The target is a DUF1802 family protein from Verrucomicrobiota.

Target sequence: MAVFFKDWAVICEAIGQGEQDVILRKGGIHEGREGFSFKHEEFYLFPTLFHAQGDMVKAPWDELAPQLARGKAWELGDQVSIKYRCRVLKAETLTDWAEVQSLDSRHIWKEEIIRERFDWAGKGMSEGSIHVAYLKVEVLDEPLELHYEKSMGGCRSWLEMPL

Starting nanobody, numbered sequentially along the chain: EVQLAESGGGLVEPGGSLRLSCAASGRGVTILDAGWGRQAPGKQRELVATIDIDGDIDYVDSVKGRFTISRDNAKNTVYLQMNSLKPEDTAVYYCNAFYMDVDRKLETSWGQGTQVTVSS

Predicted complex (target, then binder):
Amino acid sequence: MAVFFKDWAVICEAIGQGEQDVILRKGGIHEGREGFSFKHEEFYLFPTLFHAQGDMVKAPWDELAPQLARGKAWELGDQVSIKYRCRVLKAETLTDWAEVQSLDSRHIWKEEIIRERFDWAGKGMSEGSIHVAYLKVEVLDEPLELHYEKSMGGCRSWLEMPL
Amino acid sequence: EVQLAESGGGLVEPGGSLRLSCAASGRGVTILDAGWGRQAPGKQRELVATIDIDGDIDYVDSVKGRFTISRDNAKNTVYLQMNSLKPEDTAVYYCNAFYMDVDRKLETSWGQGTQVTVSS
Repeated sequence: MAVFFKDWAVICEAIGQGEQDVILRKGGIHEGREGFSFKHEEFYLFPTLFHAQGDMVKAPWDELAPQLARGKAWELGDQVSIKYRCRVLKAETLTDWAEVQSLDSRHIWKEEIIRERFDWAGKGMSEGSIHVAYLKVEVLDEPLELHYEKSMGGCRSWLEMPL
Repeated sequence: EVQLAESGGGLVEPGGSLRLSCAASGRGVTILDAGWGRQAPGKQRELVATIDIDGDIDYVDSVKGRFTISRDNAKNTVYLQMNSLKPEDTAVYYCNAFYMDVDRKLETSWGQGTQVTVSS
């Protein structure tokens, strides 16, 4: 079984090109409890074609994102090229906004996107949290070529499937 | 100007179910992250369920297993299925969204709220 982590195509490229080496995900909405977690230590990056990803990232990645997203979602039978594999060096939950801000140079998201994920719905920065994984990326010698299937869709971060 | 419109509230007996909907007005609006908060009389509004654009979901312990948040991105709509309702679930329920409007501006808004009353 191979494990895939779904992220926007522009994020996958930034990671693959070495311009981003962290993944940030929304924290939980209750004290000391689960939410999203990086429970897989190794995974392939599966690019998603979220149409507005260019509006969520910093220059110059905002200009590349429309080309990567191609203005449409994956359709059944589309060829999805898997180019990158990641290993998690460390994963943690950050509750100090200053520590989160210190990661800005390691990712391409605009700060307002990360702030919203940290302080979901304005609940208060003192109660905020965000999950972070620190990554090492490998560019595959040959990309894995997948044909998009219904089982690969849906709103979820993790896919598991046989290769 | 984007408005979030909740619907589906009402009066229900303990153990009953309700389904709340939240629709974002306007063409070209993209909901990124969404959630449901509730405010009981005399209390602060609290988030009870959240879902982001990547499909990561979270619930507070008091509703976990009873409430289910979901979204339909094609309709710009967020849902809260509430099962096994208890009197302590009585509150005004508000939709929350972080979204991009038609002018590509990023904003966070709360809806006007819909009353949920659980009583015999």

All structures and binding outcomes here are computational predictions, and none has been measured.

What happens when the nanobody takes G to I at position 55 and L to I at position 106? The variant ranks worse than the starting design, which remains the template. In CDR2, I55 makes backbone hydrogen bonds to target R156 and S157, while I106 in CDR3 trades target E112 for I113. Binder T30 also loses its hold on target F50 and H51, which may outweigh the gains.

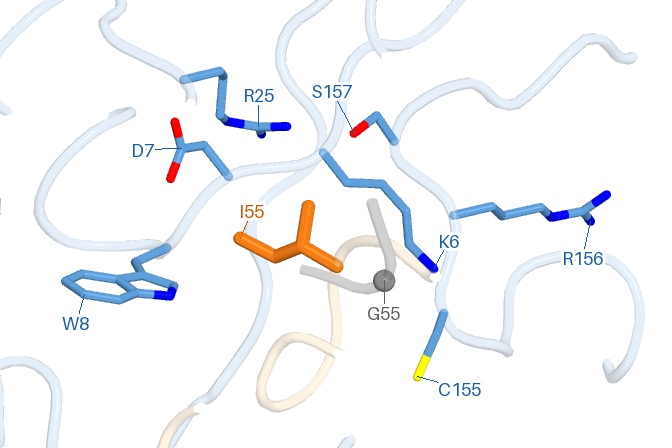
G to I at position 55 near target R156 and S157, with the old side chain gray, the new one orange and target residues blue. Dashes in these pictures mark polar contacts in a single prediction; a bond that most other predictions lack is treated as absent in the text.

How about D to P at position 33 with G to D at position 55? Computed binding drops sharply. D33 in CDR1 normally rests against target W120. Proline could distort that loop, but the variant has no reliable pose to confirm it.

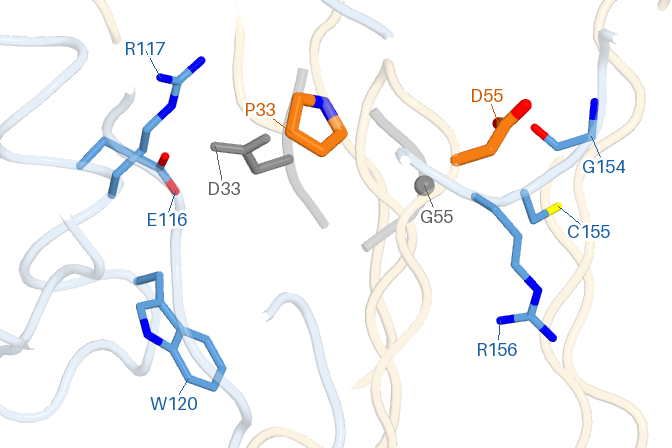
G to D at position 55 and D to P at position 33, with target W120, C155 and R156.

Does L to F at position 32 help alongside D to S at position 56? The pair is predicted to be deleterious. F32 adds packing on target W8, I113 and R117, but S56 offers target R25 a hydrogen bond in place of a salt bridge. The lost charge may matter more than the added bulk.

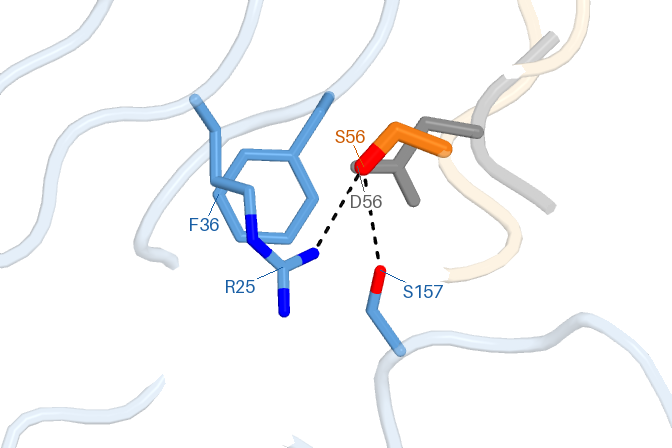
D to S at position 56, with target R25, F36 and S157.

What do D to V at position 33 and I to K at position 51 bring? They are expected to reduce affinity greatly. Binder D33 lies against target W120, which I51 only grazes. The variant cannot be placed with confidence, so the cause is unclear.

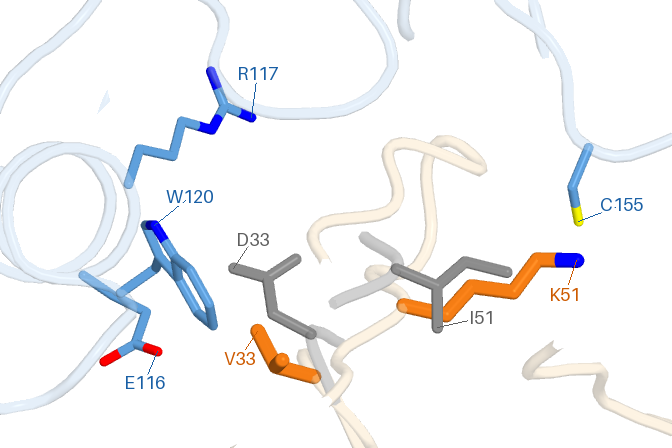
D to V at position 33 and I to K at position 51, with target W120 and C155.

Is there room for D to W at position 33 and A to L at position 34? This variant ranks far worse. Both original residues sit by target W120, so crowding is plausible, though no dependable pose emerges.

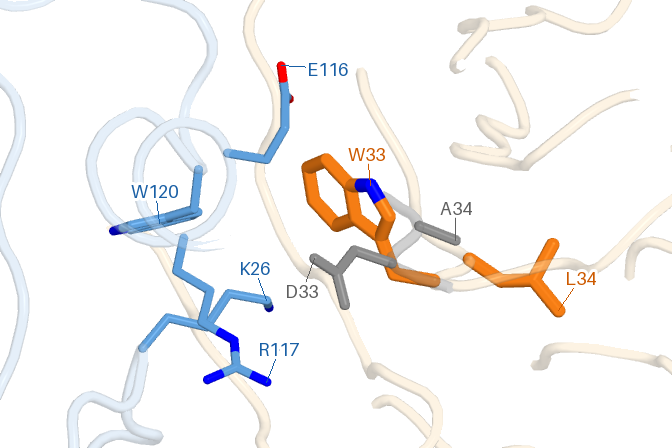
D to W at position 33 and A to L at position 34, with target E116 and W120.

What about T to I at position 30 with T to R at position 50? Computed binding goes up, and this becomes the template. In CDR2, R50 gives up threonine's hydrogen bond to target K26 but still packs against I29 and W120. It adds a salt bridge to target E116 and a hydrogen bond to the W120 backbone. Since I30 loses its target contacts, the long, positive arginine is the likelier contributor.

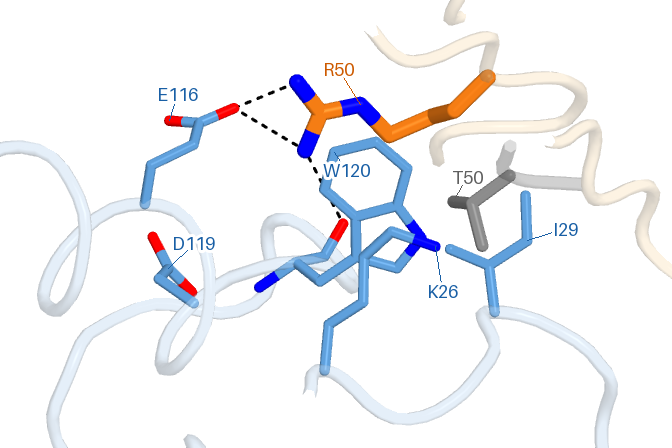
T to R at position 50, with target I29, E116 and W120.

How do Y to S at position 59 and F to S at position 98 fare? They make a much poorer predicted binder. Y59 hardly meets the target, whereas F98 in CDR3 covers helical target residues E112, I113 and E116. Serine's hydrogen bond to E116 probably cannot replace that broad contact.

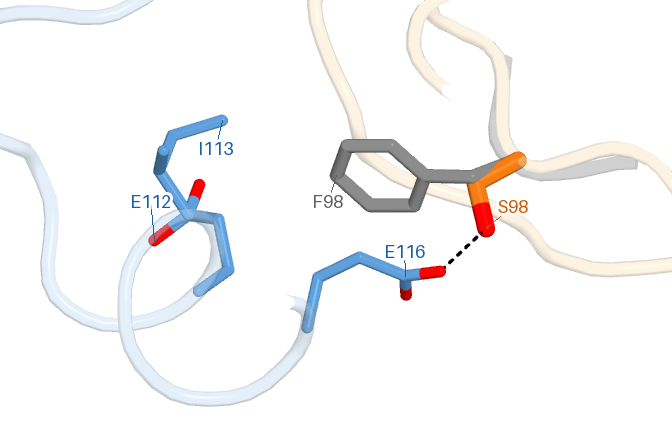
F to S at position 98, with target E112, I113 and E116.

What follows from L to I at position 32 and L to S at position 106? Computed binding goes down. Position 32 still touches target M56. S106 hydrogen-bonds to target E112 but abandons leucine's packing on M56 and I113, suggesting that this patch prefers a hydrophobic partner.

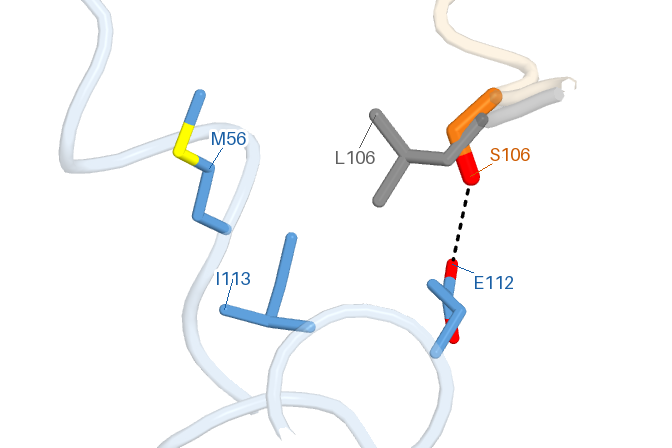
L to S at position 106, with target M56, E112 and I113.

Can the interface use G to K at position 55 and F to E at position 98? The pair is predicted to be strongly deleterious. There is no trustworthy pose, but swapping a ring for a negative charge beside target E112 and E116 could cause repulsion.

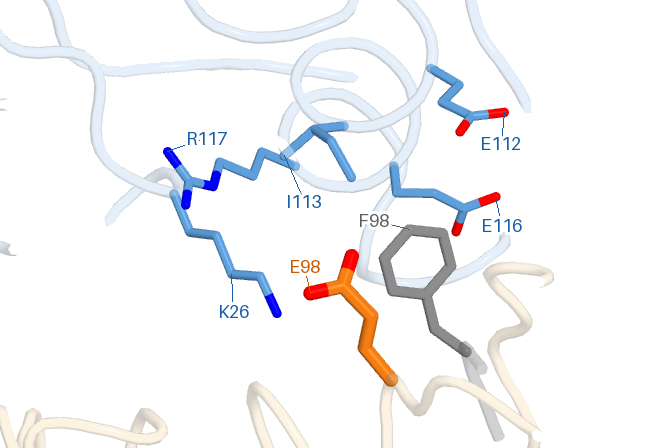
F to E at position 98, with target E112, I113 and E116.

What about Y to H at position 59 with F to L at position 98? The variant ranks far worse. H59 stays peripheral, while L98 keeps target E116 but misses E112 and I113. Hydrophobicity alone seems insufficient here.

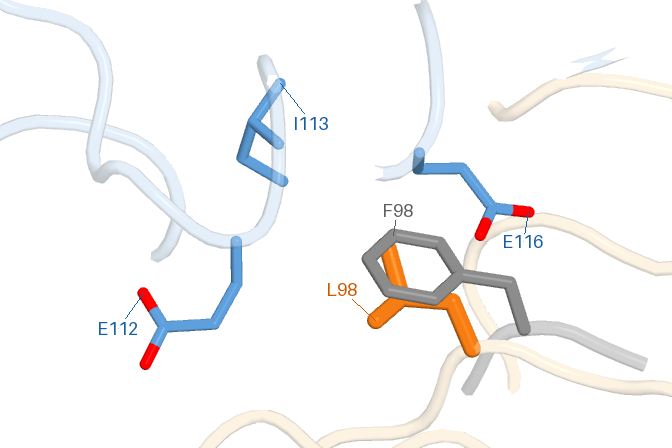
F to L at position 98, with target E112, I113 and E116.

How does D to S at position 33 combine with F to M at position 98? Together they are expected to reduce affinity. S33 replaces a like-charge encounter with target E116 with a hydrogen bond, but stops packing on W120. M98 holds target I113 and E116 and loses E112. Either loss could be responsible.

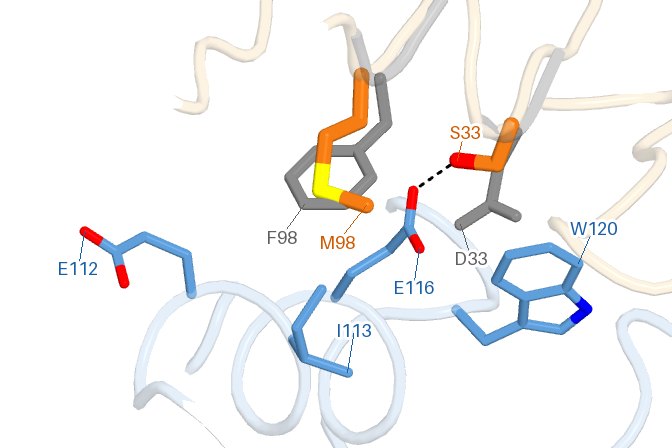
F to M at position 98 and D to S at position 33, with target I113, E116 and W120.

And Y to W at position 59 with F to T at position 98? Computed binding falls steeply. Threonine may be too small to cover the target helix as phenylalanine does, but the pose is too uncertain to tell.

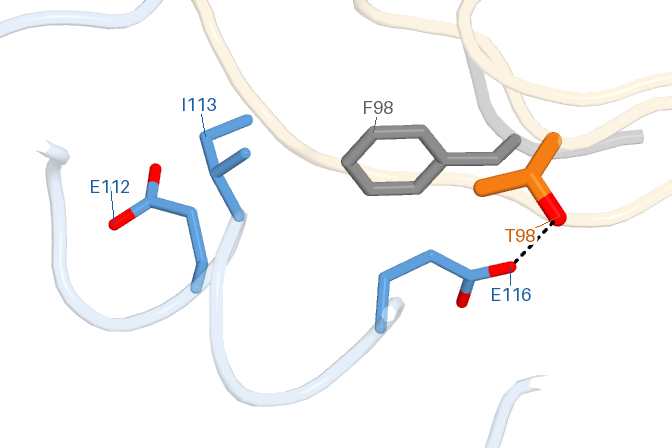
F to T at position 98, with target E112, I113 and E116.

What if D to N at position 33 accompanies R to T at position 50? The result is a poorer predicted binder. N33 sheds a negative charge and stays against target W120. T50 retains the packing but lacks arginine's bonds to target E116 and the W120 backbone, which supports their importance.

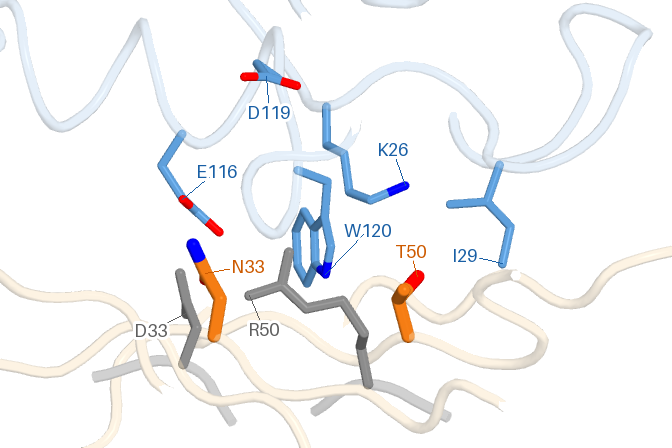
R to T at position 50 and D to N at position 33, with target I29, E116 and W120.

Does I to L at position 30 help alongside D to E at position 56? The pair is predicted to be beneficial, and both mutations enter the template. L30 only brushes target H51 and A52. Where D56 formed a salt bridge with target K26 alone, E56 pairs with both R25 and K26, touches C155 and hydrogen-bonds to S157. Glutamate's extra carbon plausibly supplies the reach.

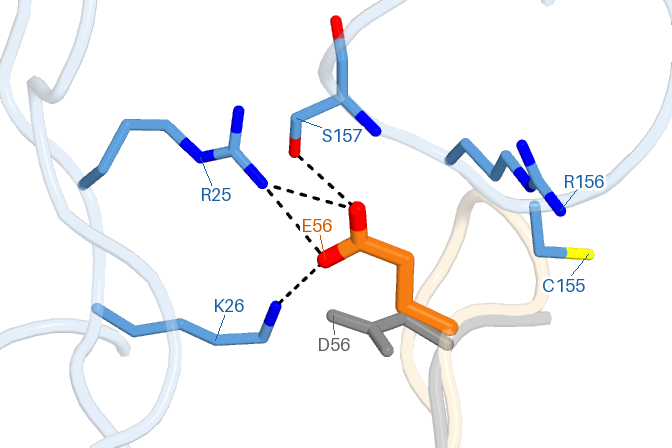
D to E at position 56, with target R25, K26, C155 and S157.

How do L to H at position 30 and R to M at position 50 fare? They rank far worse. Position 30 remains marginal. Methionine is long but uncharged, and of arginine's contacts it keeps only the packing on target W120. Binder D58 also loses its hydrogen bond to that tryptophan.

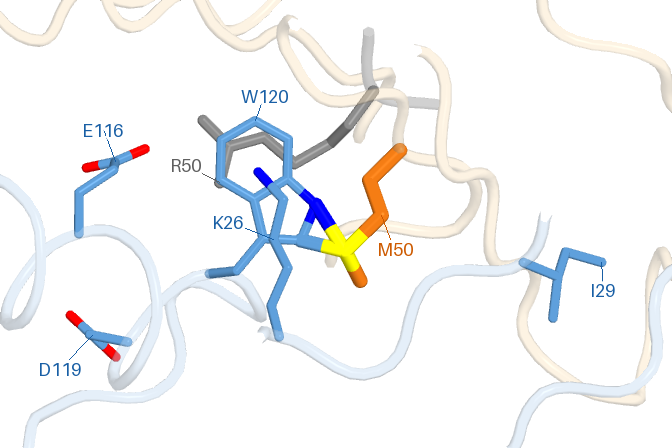
R to M at position 50, with target I29, E116 and W120.

What comes of R to S at position 50 and T to V at position 108? They are expected to reduce affinity substantially. Position 108 just skims target E116 either way. S50 hydrogen-bonds to target K26 but loses E116, and binder D52 and E56 lose their salt bridges to K26, suggesting a wider disturbance of the charge network.

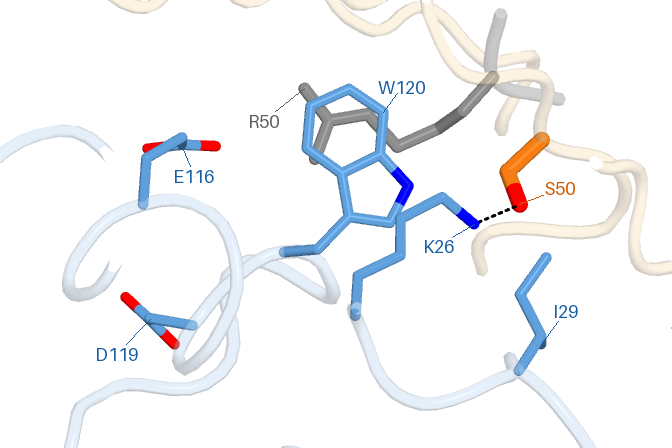
R to S at position 50, with target K26, E116 and W120.

Is there room for I to W at position 53 and F to Y at position 98? This is a far poorer predicted binder. W53 keeps target F50 but trades W8 for H51. Y98 loses target E112, and binder L106 slips off target I113. These modest shifts do not clearly explain so large a drop.

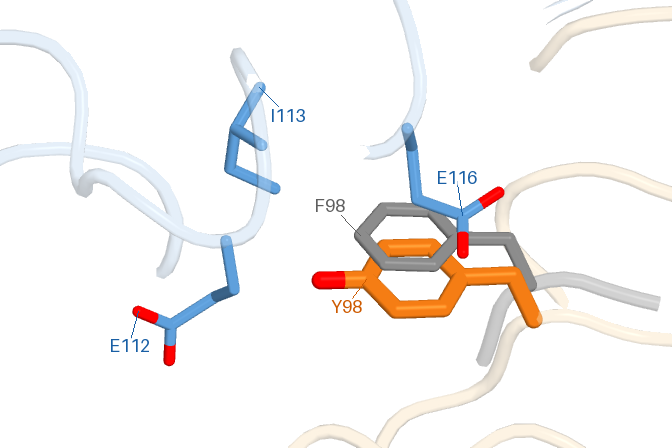
F to Y at position 98, with target E112, I113 and E116.

What do D to S at position 58 and L to F at position 106 bring? They are expected to enhance affinity, and both are kept. S58 preserves packing on target I29 and the hydrogen bond to W120. F106 retains target M56, E112 and I113 and extends to K110. Binder M100 gains target M56, although F98 loses E112. The broader ring may fill this patch better, but neither mutation is tested alone.

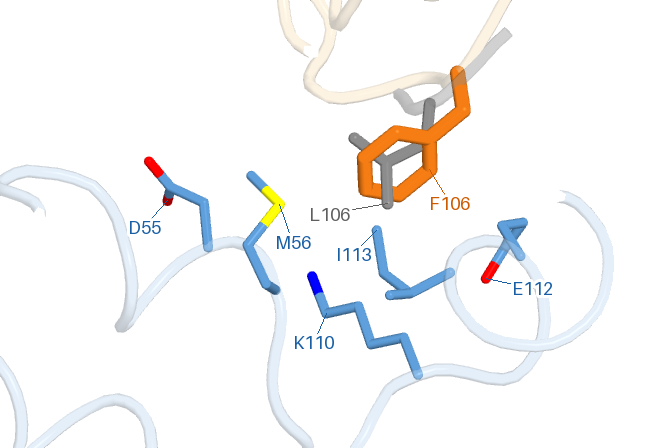
L to F at position 106, with target M56, K110, E112 and I113.

That variant is the best overall and ranks far better than the start. It carries T to L at position 30, T to R at 50, D to E at 56, D to S at 58 and L to F at 106, and its interface is predicted with confidence.

Final sequence: EVQLAESGGGLVEPGGSLRLSCAASGRGVLILDAGWGRQAPGKQRELVARIDIDGEISYVDSVKGRFTISRDNAKNTVYLQMNSLKPEDTAVYYCNAFYMDVDRKFETSWGQGTQVTVSS

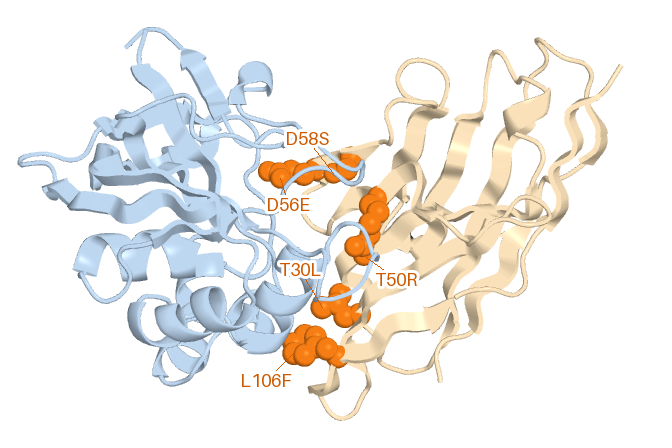
The final complex, with the target pale blue, the binder pale orange and side chains that differ from the start as orange spheres.

So what does this target want? Because mutations come in pairs, individual preferences are inferences. In CDR2, the predictions favor complementary charges with enough reach: arginine at 50 for target E116 and the W120 backbone, glutamate at 56 for target R25 and K26, and D52 as another partner for K26. At 58, a small polar side chain is enough to hydrogen-bond to target W120. In CDR3, they favor phenylalanine at 98 against target E116 and at 106 over target M56 and I113, with binder M100 and R104 engaging target D55.

The predictions argue against shortening or neutralizing binder R50, removing the acid at 56, or putting serine or isoleucine at 106. Every variant that alters D33, G55, Y59 or F98 ranks worse, even when F98 becomes the closely related tyrosine, so those binder residues are best retained.